Antibody design against an Acinetobacter MmoB/DmpM family protein

The target was an MmoB/DmpM family protein from Acinetobacter, possibly a single domain of it: MSQDKHEQDFVGPILGVGEVAEAAEEAVYIDNPDREIRIVKNSGYVRIEARGMCKITVETMADILGREFRLGELERSMPGFAGFVRTGDDEIIFMSSSK

The starting antibody Fv, numbered sequentially along its heavy (H:) and light (L:) chains, was: VH: EVKLEESGGGLVQAGGSMKLSCVASGFTFSTYAMNWVRQSPEKGLEWVAEIKYKSSNYATHYAESVKGRFSISRDDSRSTVYLQMNNLRAEDTGIYYCTRREFSEGGLRYYWGQGTSVTVSS VL: DIVLTQSPASLAVSPGQRATISCRPSESSKSKRRGLMNWFQQKPGQPPKLLIYAASRLASGVPARFTGSGSGTDFSLNIHPMEEDDIAMYFCQQRTRGPYTFGGGTKLEIK

Co-folded model of the target and the binder:
């Protein structure tokens, strides 16, 4: 069955279970306050998604963790993602369109 | 085992100065943000200051009630955070805790020292 | 600064019964699903101990009889069943926006 348009709009990282994934579950609400959030867990992975765009910032992750955080830690925990990704120095953004 | 030990409190006259220290062990001190929280019977718990780490250029933040009078600093080689308190007032009286938080598998945890007592007399 | 109004200031509860403590911030969190509300327990002569974070998540090693709930401008801590070991001061703390302020505290006693 084809997915409906609603599910095609959700974008974001797939993270391996651990402290980074748990912090990102909280960070996604803080960094995307006006967006619908969908979190799907299974035994090894957490899919963290927002409708249309999903942003995760170094500042928010570090604040939740209480320690220094670098995007490399997120990337090492991220075997995949939905959407198109743009990586900056202090944030990563997943988008439903590359434009 | 995470351990935080505050020192440097005592009695001081209003308008005076005092420097508190907190020695940390049992974790990688240099990568964690460190905080001071104080407590008094009149005001309850009050966050005072935070200092971050090298990658943030040791960014600092202060409660409005202490801004301009207190200065937080750290020495990563000694695993120590400091609170320099100047122009002290009676309302600064209380127990000063050094704290940090971490988020690990199983969620958020806070670590506190036992506190050091500061009494500001007129 | 966000002001947290805790109520009641003092509460006496019989063992086995339910204790409910309210915390009302002066402004709502930006996220409708989650407020970053923490709850701490403090016994005499000890530093505070985290019980609940992110409004409803149980801290490690904390008994399940502690529950947190709420969103927006109304948060609560619930203790059921009440035990003698729960005699303490209880504080809420918001982490939605700095400075991260605390409530005035609630003294919980055995009736």
């Amino acid at each position: 069955m084809s997915q409906d348009k609603h599910e095609q709009d959700f974008v974001g990282p797939i993270l391996g279970v651990g402290e980074v994934a748990e912090a990102a579950e909280e960070a996604v609400y803080i960094d995307n306050p006006d967006r619908e959030i969908r979190i799907v867990k299974n035994s090894g992975y957490v899919r963290i998604e927002a409708r249309g765009m999903c942003k995760i910032t170094v500042e928010t992750m570090a604040d939740i963790l209480g320690r220094e955080f670098r995007l490399g830690e997120l990337e090492r925990s991220m075997p995949g993602f939905a959407g198109f990704v743009r990586t900056g120095d202090d944030e990563i953004i997943f988008m439903s369109s590359s434009k | 085992e995470v351990k935080l030990e505050e020192s440097g409190g005592g009695l001081v006259q209003a308008g005076g100065s005092m420097k508190l220290s907190c020695v940390a062990s049992g974790f990688t001190f240099s990568t964690y943000a460190m905080n001071w929280v104080r407590q008094s019977p009149e005001k309850g718990l009050e966050w005072v200051a935070e200092i971050k780490y090298k990658s943030s250029n040791y960014a600092t933040h202060y409660a409005e009630s202490v801004k301009g009078r207190f200065s937080i600093s750290r020495d990563d080689s000694r695993s120590t955070v400091y609170l320099q308190m100047n122009n002290l007032r009676a309302e600064d009286t209380g127990i000063y805790y050094c704290t940090r938080r971490e988020f690990s598998e199983g969620g958020l945890r806070y670590y506190w020292g036992q506190g050091t007592s500061v009494t500001v007399s007129s | 600064d966000i002001v947290l109004t805790q109520s009641p200031a003092s509460l006496a509860v019989s063992p086995g019964q339910r204790a409910t403590i309210s915390c009302r911030p002066s402004e709502s969190s930006k996220s409708k699903r989650r407020g970053l509300m923490n709850w701490f327990q403090q016994k005499p002569g000890q530093p505070p101990k985290l019980l609940i974070y992110a409004a409803s998540r149980l801290a490690s090693g904390v008994p399940a009889r502690f529950t947190g709930s709420g969103s927006g401008t109304d948060f609560s801590l619930n203790i059921h069943p009440m035990e003698e070991d729960d005699i303490a001061m209880y504080f809420c703390q918001q982490r939605t926006r700095g400075p991260y302020t605390f409530g005035g505290g609630t003294k919980l006693e055995i009736k």

All structures and binding effects described here were computed, and none was measured.

The first design, H:Arg101Glu + L:Leu36Ile, ranked lower than the start, which remained the parent. In CDR-H3, H:Arg101 had formed a salt bridge and a hydrogen bond with target Asp63. Glutamate lost both and kept only the contact with Gly66, while in CDR-L1 the hold of L:36 on target Ile30 loosened. An acid near Asp63 was a plausible cause, though either swap could have contributed.

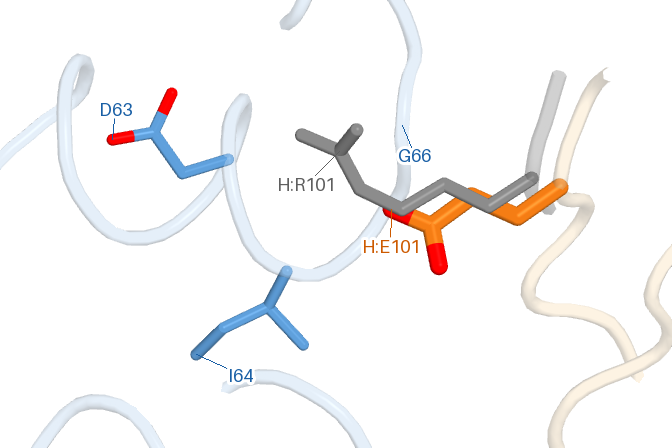
H:Arg101Glu is shown near Asp63, Ile64 and Gly66, with the old side chain gray, the new one orange and target residues blue. Dashes in these pictures mark polar contacts in a single prediction; the text follows the consensus of the predictions, so the two can differ.

H:Arg101Phe was predicted to stabilize the complex and became the parent. The ring gave up the bonds to Asp63 but lay against target Leu65 as well as Gly66. Elsewhere, L:Arg95 gained a hydrogen bond to the Ile64 backbone, and L:Arg57 lost its salt bridge with Glu26. Covering this patch with a nonpolar face apparently outweighed the lost charge pairs.

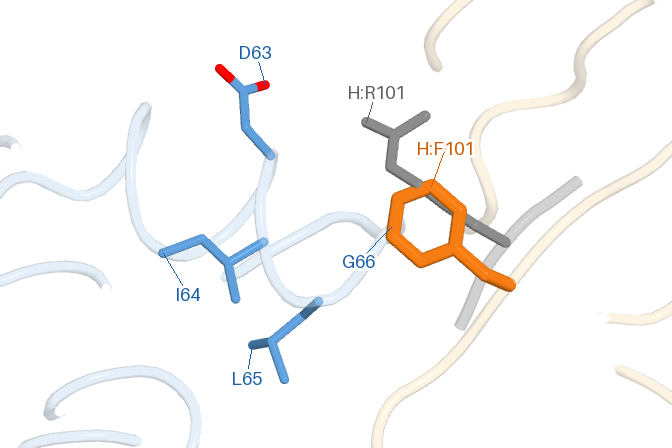
H:Arg101Phe is shown with target Asp63, Ile64, Leu65 and Gly66.

L:Leu36Tyr ranked level with the parent and was not kept. The leucine had by now settled against target Glu26, and the larger tyrosine reached Ile30 too, with no evident benefit.

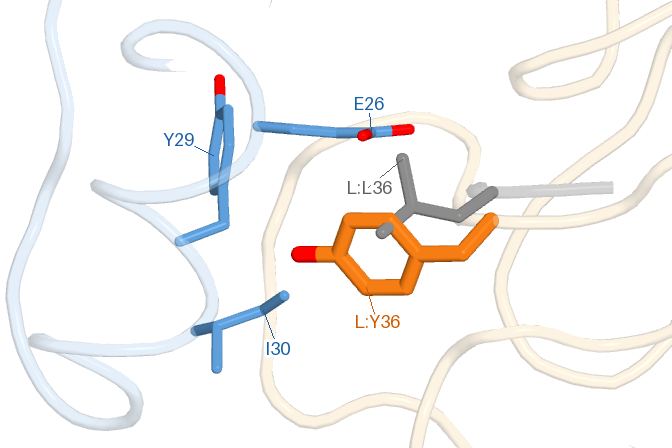
L:Leu36Tyr is shown with target Glu26, Tyr29 and Ile30.

With H:Phe101Tyr, predicted stability was essentially unchanged, so phenylalanine stayed. Tyrosine preserved the contacts with Leu65 and Gly66 and added a hydrogen bond to the Asp63 backbone. That bond may only have repaid the cost of taking a hydroxyl out of water.

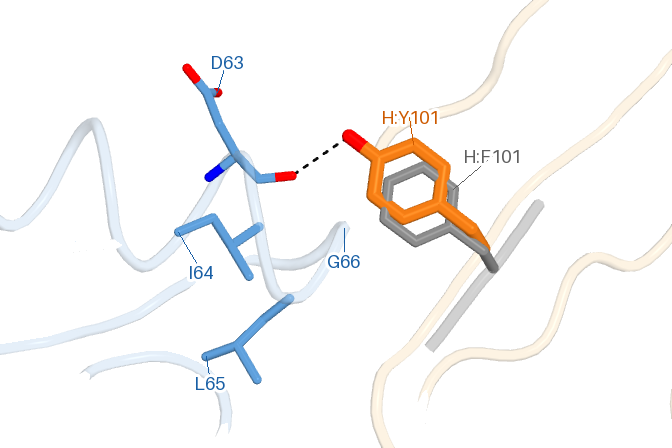
H:Phe101Tyr is shown with target Asp63, Ile64, Leu65 and Gly66.

H:Tyr53Leu + H:Glu102Asp brought a large predicted loss and was discarded. In the parent, H:Tyr53 of CDR-H2 rested against target loop residues Arg67 and Glu68, while H:Glu102 of CDR-H3 only grazed Leu65. The new complex could not be modelled reliably, leaving its contacts unknown. Removing the ring may have been costly, but shortening the acid could also have disturbed CDR-H3.

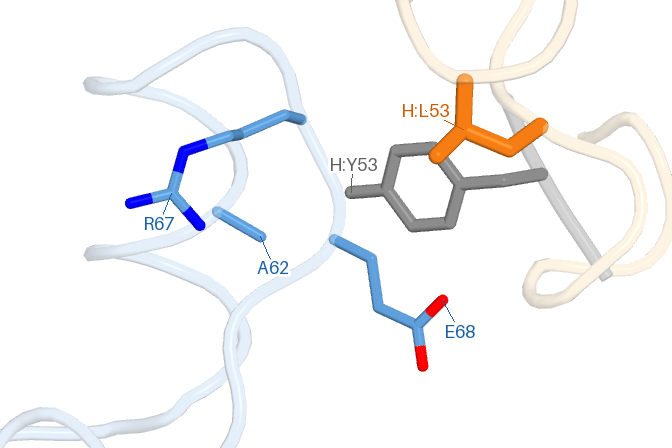
H:Tyr53Leu is shown with target Ala62, Arg67 and Glu68.

H:Lys52Tyr + L:Tyr53Phe was predicted to destabilize the complex and was dropped. The salt bridge from H:Lys52 in CDR-H2 to Asp63 became a neutral hydrogen bond, and the framework residue L:53 lost its faint contact with Glu22. Losing a positive partner for Asp63 seemed the likelier cause, although neither swap was tested alone.

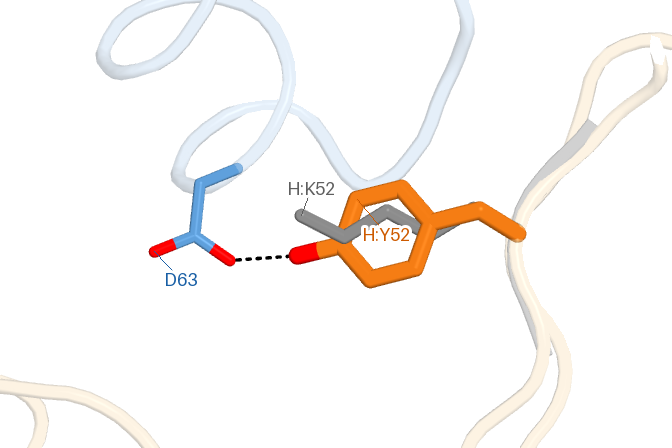
H:Lys52Tyr is shown with target Asp63.

H:Glu105Thr made little difference to the ranking, and the parent stood. Neither side chain at this CDR-H3 position touched the target consistently. H:Phe103 gained contact with Ala23, while H:Ser55 lost its hydrogen bond to Glu68.

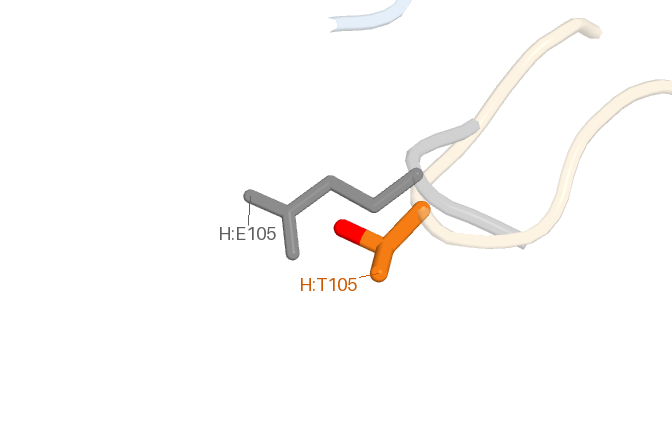
H:Glu105Thr is shown with no target residue close enough to draw.

H:Phe103His was predicted to be about neutral and was set aside. This CDR-H3 phenylalanine had sat against target Glu22, Ile64 and Leu65. Histidine kept the hydrophobic neighbours and traded Glu22 for a hydrogen bond with Glu26, suggesting a site with room for either nonpolar or polar interactions.

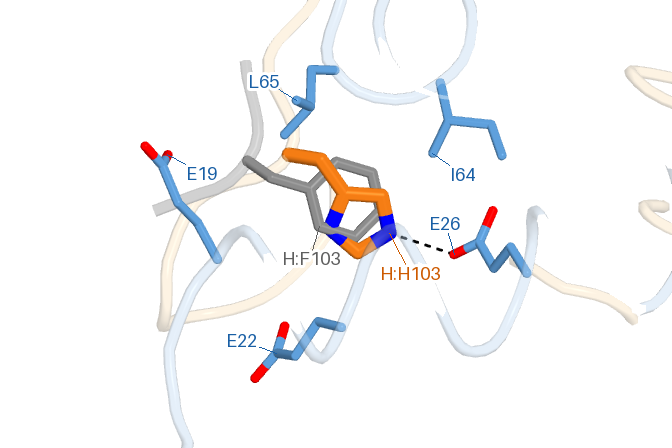
H:Phe103His is shown with target Glu19, Glu22, Glu26, Ile64 and Leu65.

H:Phe101Glu ranked far lower than the parent and was rejected. Glutamate merely brushed Asp63, Leu65 and Gly66, and new contacts from H:Tyr32, H:Phe103 and L:Arg95 did not compensate. The swap probably cost twice over, removing nonpolar cover and placing a negative charge near Asp63.

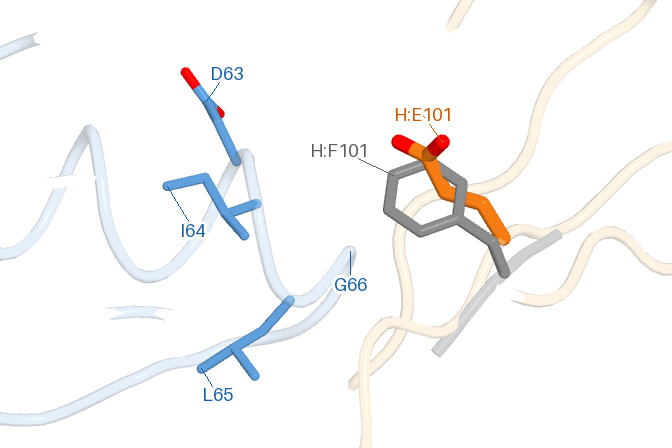
H:Phe101Glu is shown with target Asp63, Ile64, Leu65 and Gly66.

For H:Phe101Lys the prediction was a loss, and phenylalanine again remained. Lysine hydrogen-bonded to the Asp63 backbone and touched Ile64 and Gly66, but left Leu65. L:Arg95 also lost its bond to Ile64, and H:Glu50 came close to the like-charged Asp63. Together, the variants suggested that H:101 preferred a ring, tolerated a positive charge less well, and suited an acid least.

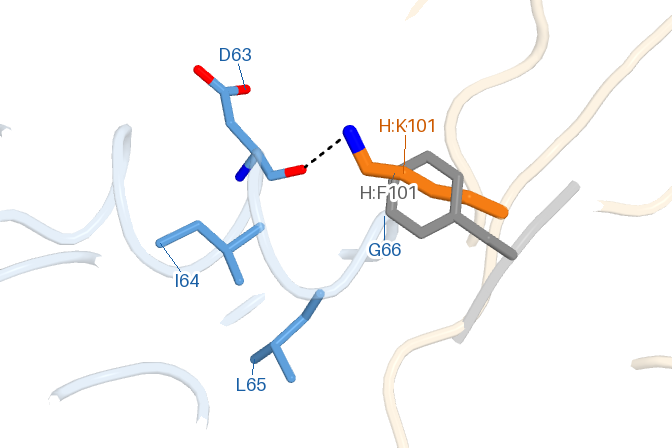
H:Phe101Lys is shown with target Asp63, Ile64, Leu65 and Gly66.

H:Ser104Lys left the ranking about where it was and was not adopted. Like serine, lysine at this CDR-H3 position only skimmed target Glu19 and Glu22. No salt bridge formed, so being near acids was apparently not enough.

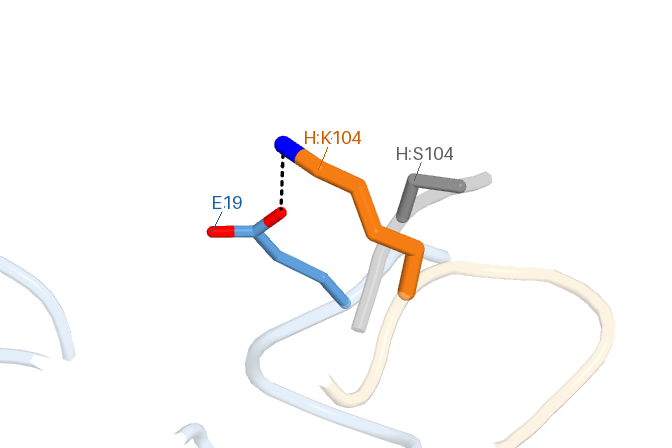
H:Ser104Lys is shown with target Glu19.

L:Tyr53Leu gave neither a predicted gain nor a loss, and tyrosine stayed. Its marginal contact with Glu22 disappeared, suggesting that this framework side chain contributed little in this parent.

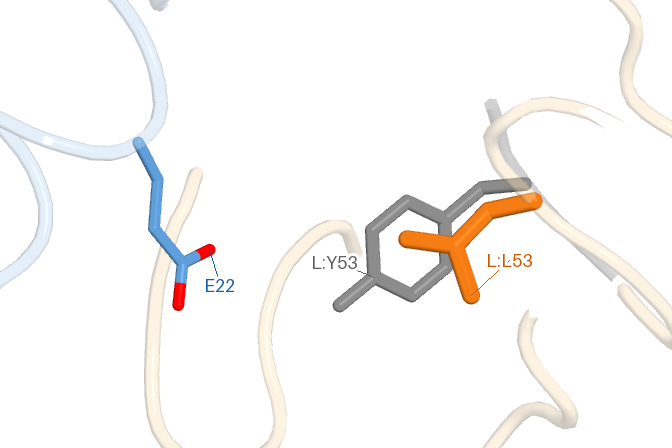
L:Tyr53Leu is shown with target Glu22.

L:Arg33Lys ranked alongside the parent, which was retained. Both long, basic side chains lay against target Tyr29 from CDR-L1. A new contact between L:Ser31 and Pro33 brought no clear advantage.

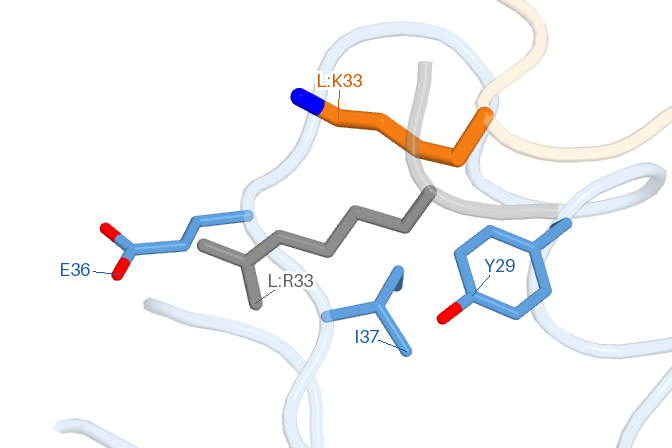
L:Arg33Lys is shown with target Tyr29, Glu36 and Ile37.

H:Thr31Gly had no appreciable predicted effect and was not carried forward. This CDR-H1 residue bonded to Glu68 backbone to backbone, which glycine could do as well. H:Ser55 lost some contact with Glu68 at no apparent cost.

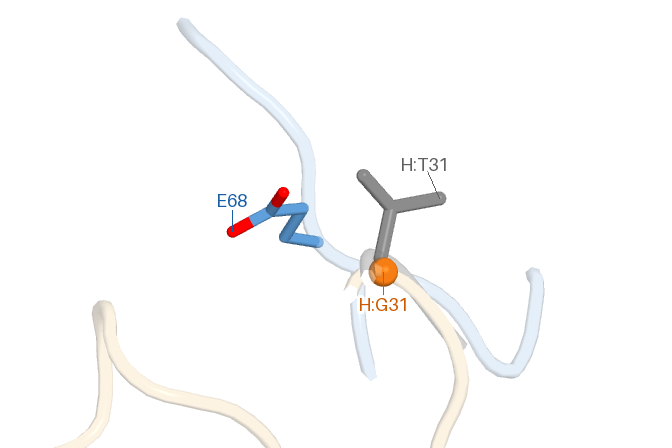
H:Thr31Gly is shown with target Glu68.

H:Phe103Leu + L:Gly35Leu produced a predicted gain and became the parent. H:Leu103 kept Glu22 and Leu65, exchanged Ile64 for Ala23, and made a backbone hydrogen bond with Leu65 that the previous parent lacked. H:Phe101, however, lost contact with Leu65. Like the glycine it replaced, L:Leu35 in CDR-L1 had no consistent target contact, yet the light chain engaged more closely. L:Arg34 formed a salt bridge with Glu26, L:Tyr53 hydrogen-bonded to Glu22, and L:Arg57 leaned against Glu22. A better fit at H:103 or a reshaped CDR-L1 could explain the gain, and the swaps were not separated.

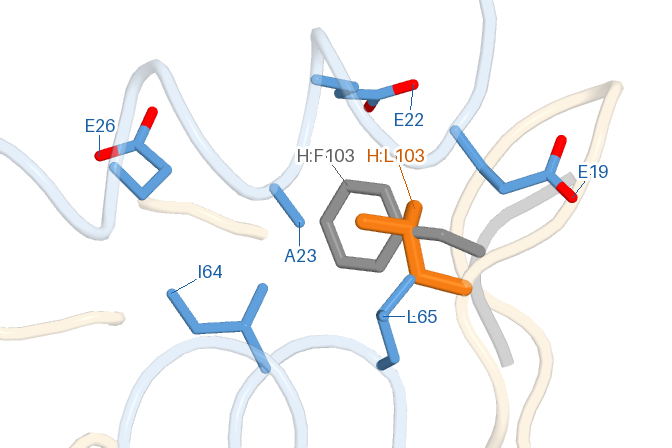
H:Phe103Leu is shown with target Glu19, Glu22, Ala23, Glu26, Ile64 and Leu65.

L:Arg34Lys + L:Arg97Lys ranked about the same as the new parent and was not kept. L:Lys34 stayed against Tyr29 but lost the salt bridge with Glu26, while L:97 in CDR-L3 lost a glancing contact with Asp63. L:Arg33 gained contact with Tyr29. The lost salt bridge thus appeared dispensable in this setting.

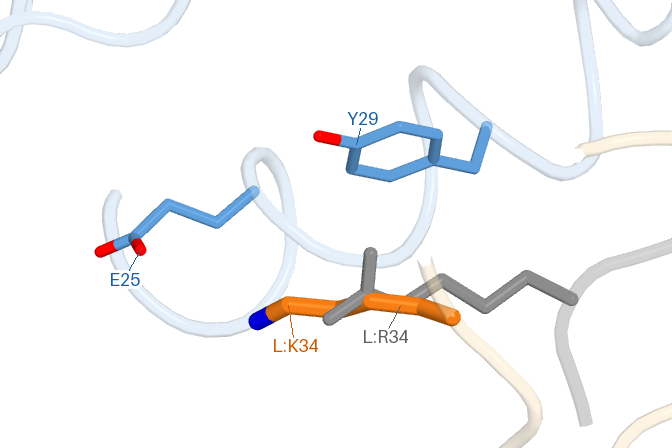
L:Arg34Lys is shown with target Glu25 and Tyr29, with the old binder laid onto the new pose.

The best design overall carried H:Arg101Phe + H:Phe103Leu + L:Gly35Leu and ranked far higher than the start, with a confidently modelled interface: VH: EVKLEESGGGLVQAGGSMKLSCVASGFTFSTYAMNWVRQSPEKGLEWVAEIKYKSSNYATHYAESVKGRFSISRDDSRSTVYLQMNNLRAEDTGIYYCTRFELSEGGLRYYWGQGTSVTVSS VL: DIVLTQSPASLAVSPGQRATISCRPSESSKSKRRLLMNWFQQKPGQPPKLLIYAASRLASGVPARFTGSGSGTDFSLNIHPMEEDDIAMYFCQQRTRGPYTFGGGTKLEIK

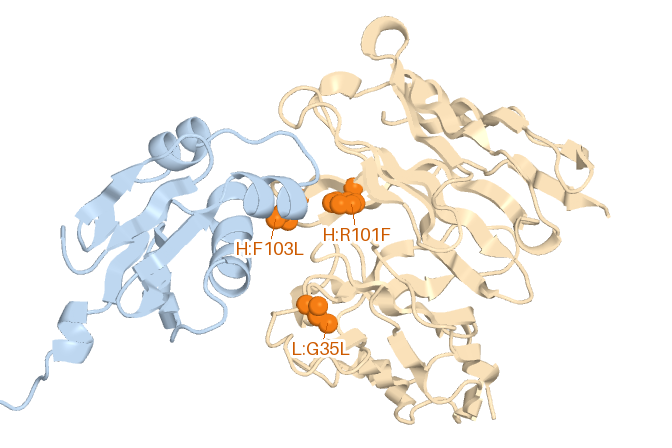
The whole final complex is shown with the target pale blue, the binder pale orange and the side chains that differ from the start as orange spheres.

The predictions favored a binder that covered the target from Asp63 to Glu68. The clearest preference was for an aromatic residue, phenylalanine or tyrosine, at H:101 over Gly66. Beside it, leucine at H:103 fitted against Glu22, Ala23 and Leu65, though it was favored only in combination with L:Leu35. Backbone hydrogen bonds from H:31, H:33 and H:103 held Glu68, Gly66 and Leu65. H:Tyr53 against Arg67 and Glu68, and H:Lys52 paired with Asp63, looked worth preserving, on the evidence of double swaps.

On the acidic helix, the best model placed L:Arg57 against Glu22, Glu25 and Glu26, with L:Arg34 also reaching Glu26, while L:Arg95 bonded to the backbone of Asp63 and Ile64. Even so, the predictions did not reward every added charge or hydrogen bond, and single swaps at H:104, H:105, L:33 and L:36 changed little. They argued against a charged residue at H:101, above all an acid, and for caution in removing the H:53 ring or the H:52 positive charge.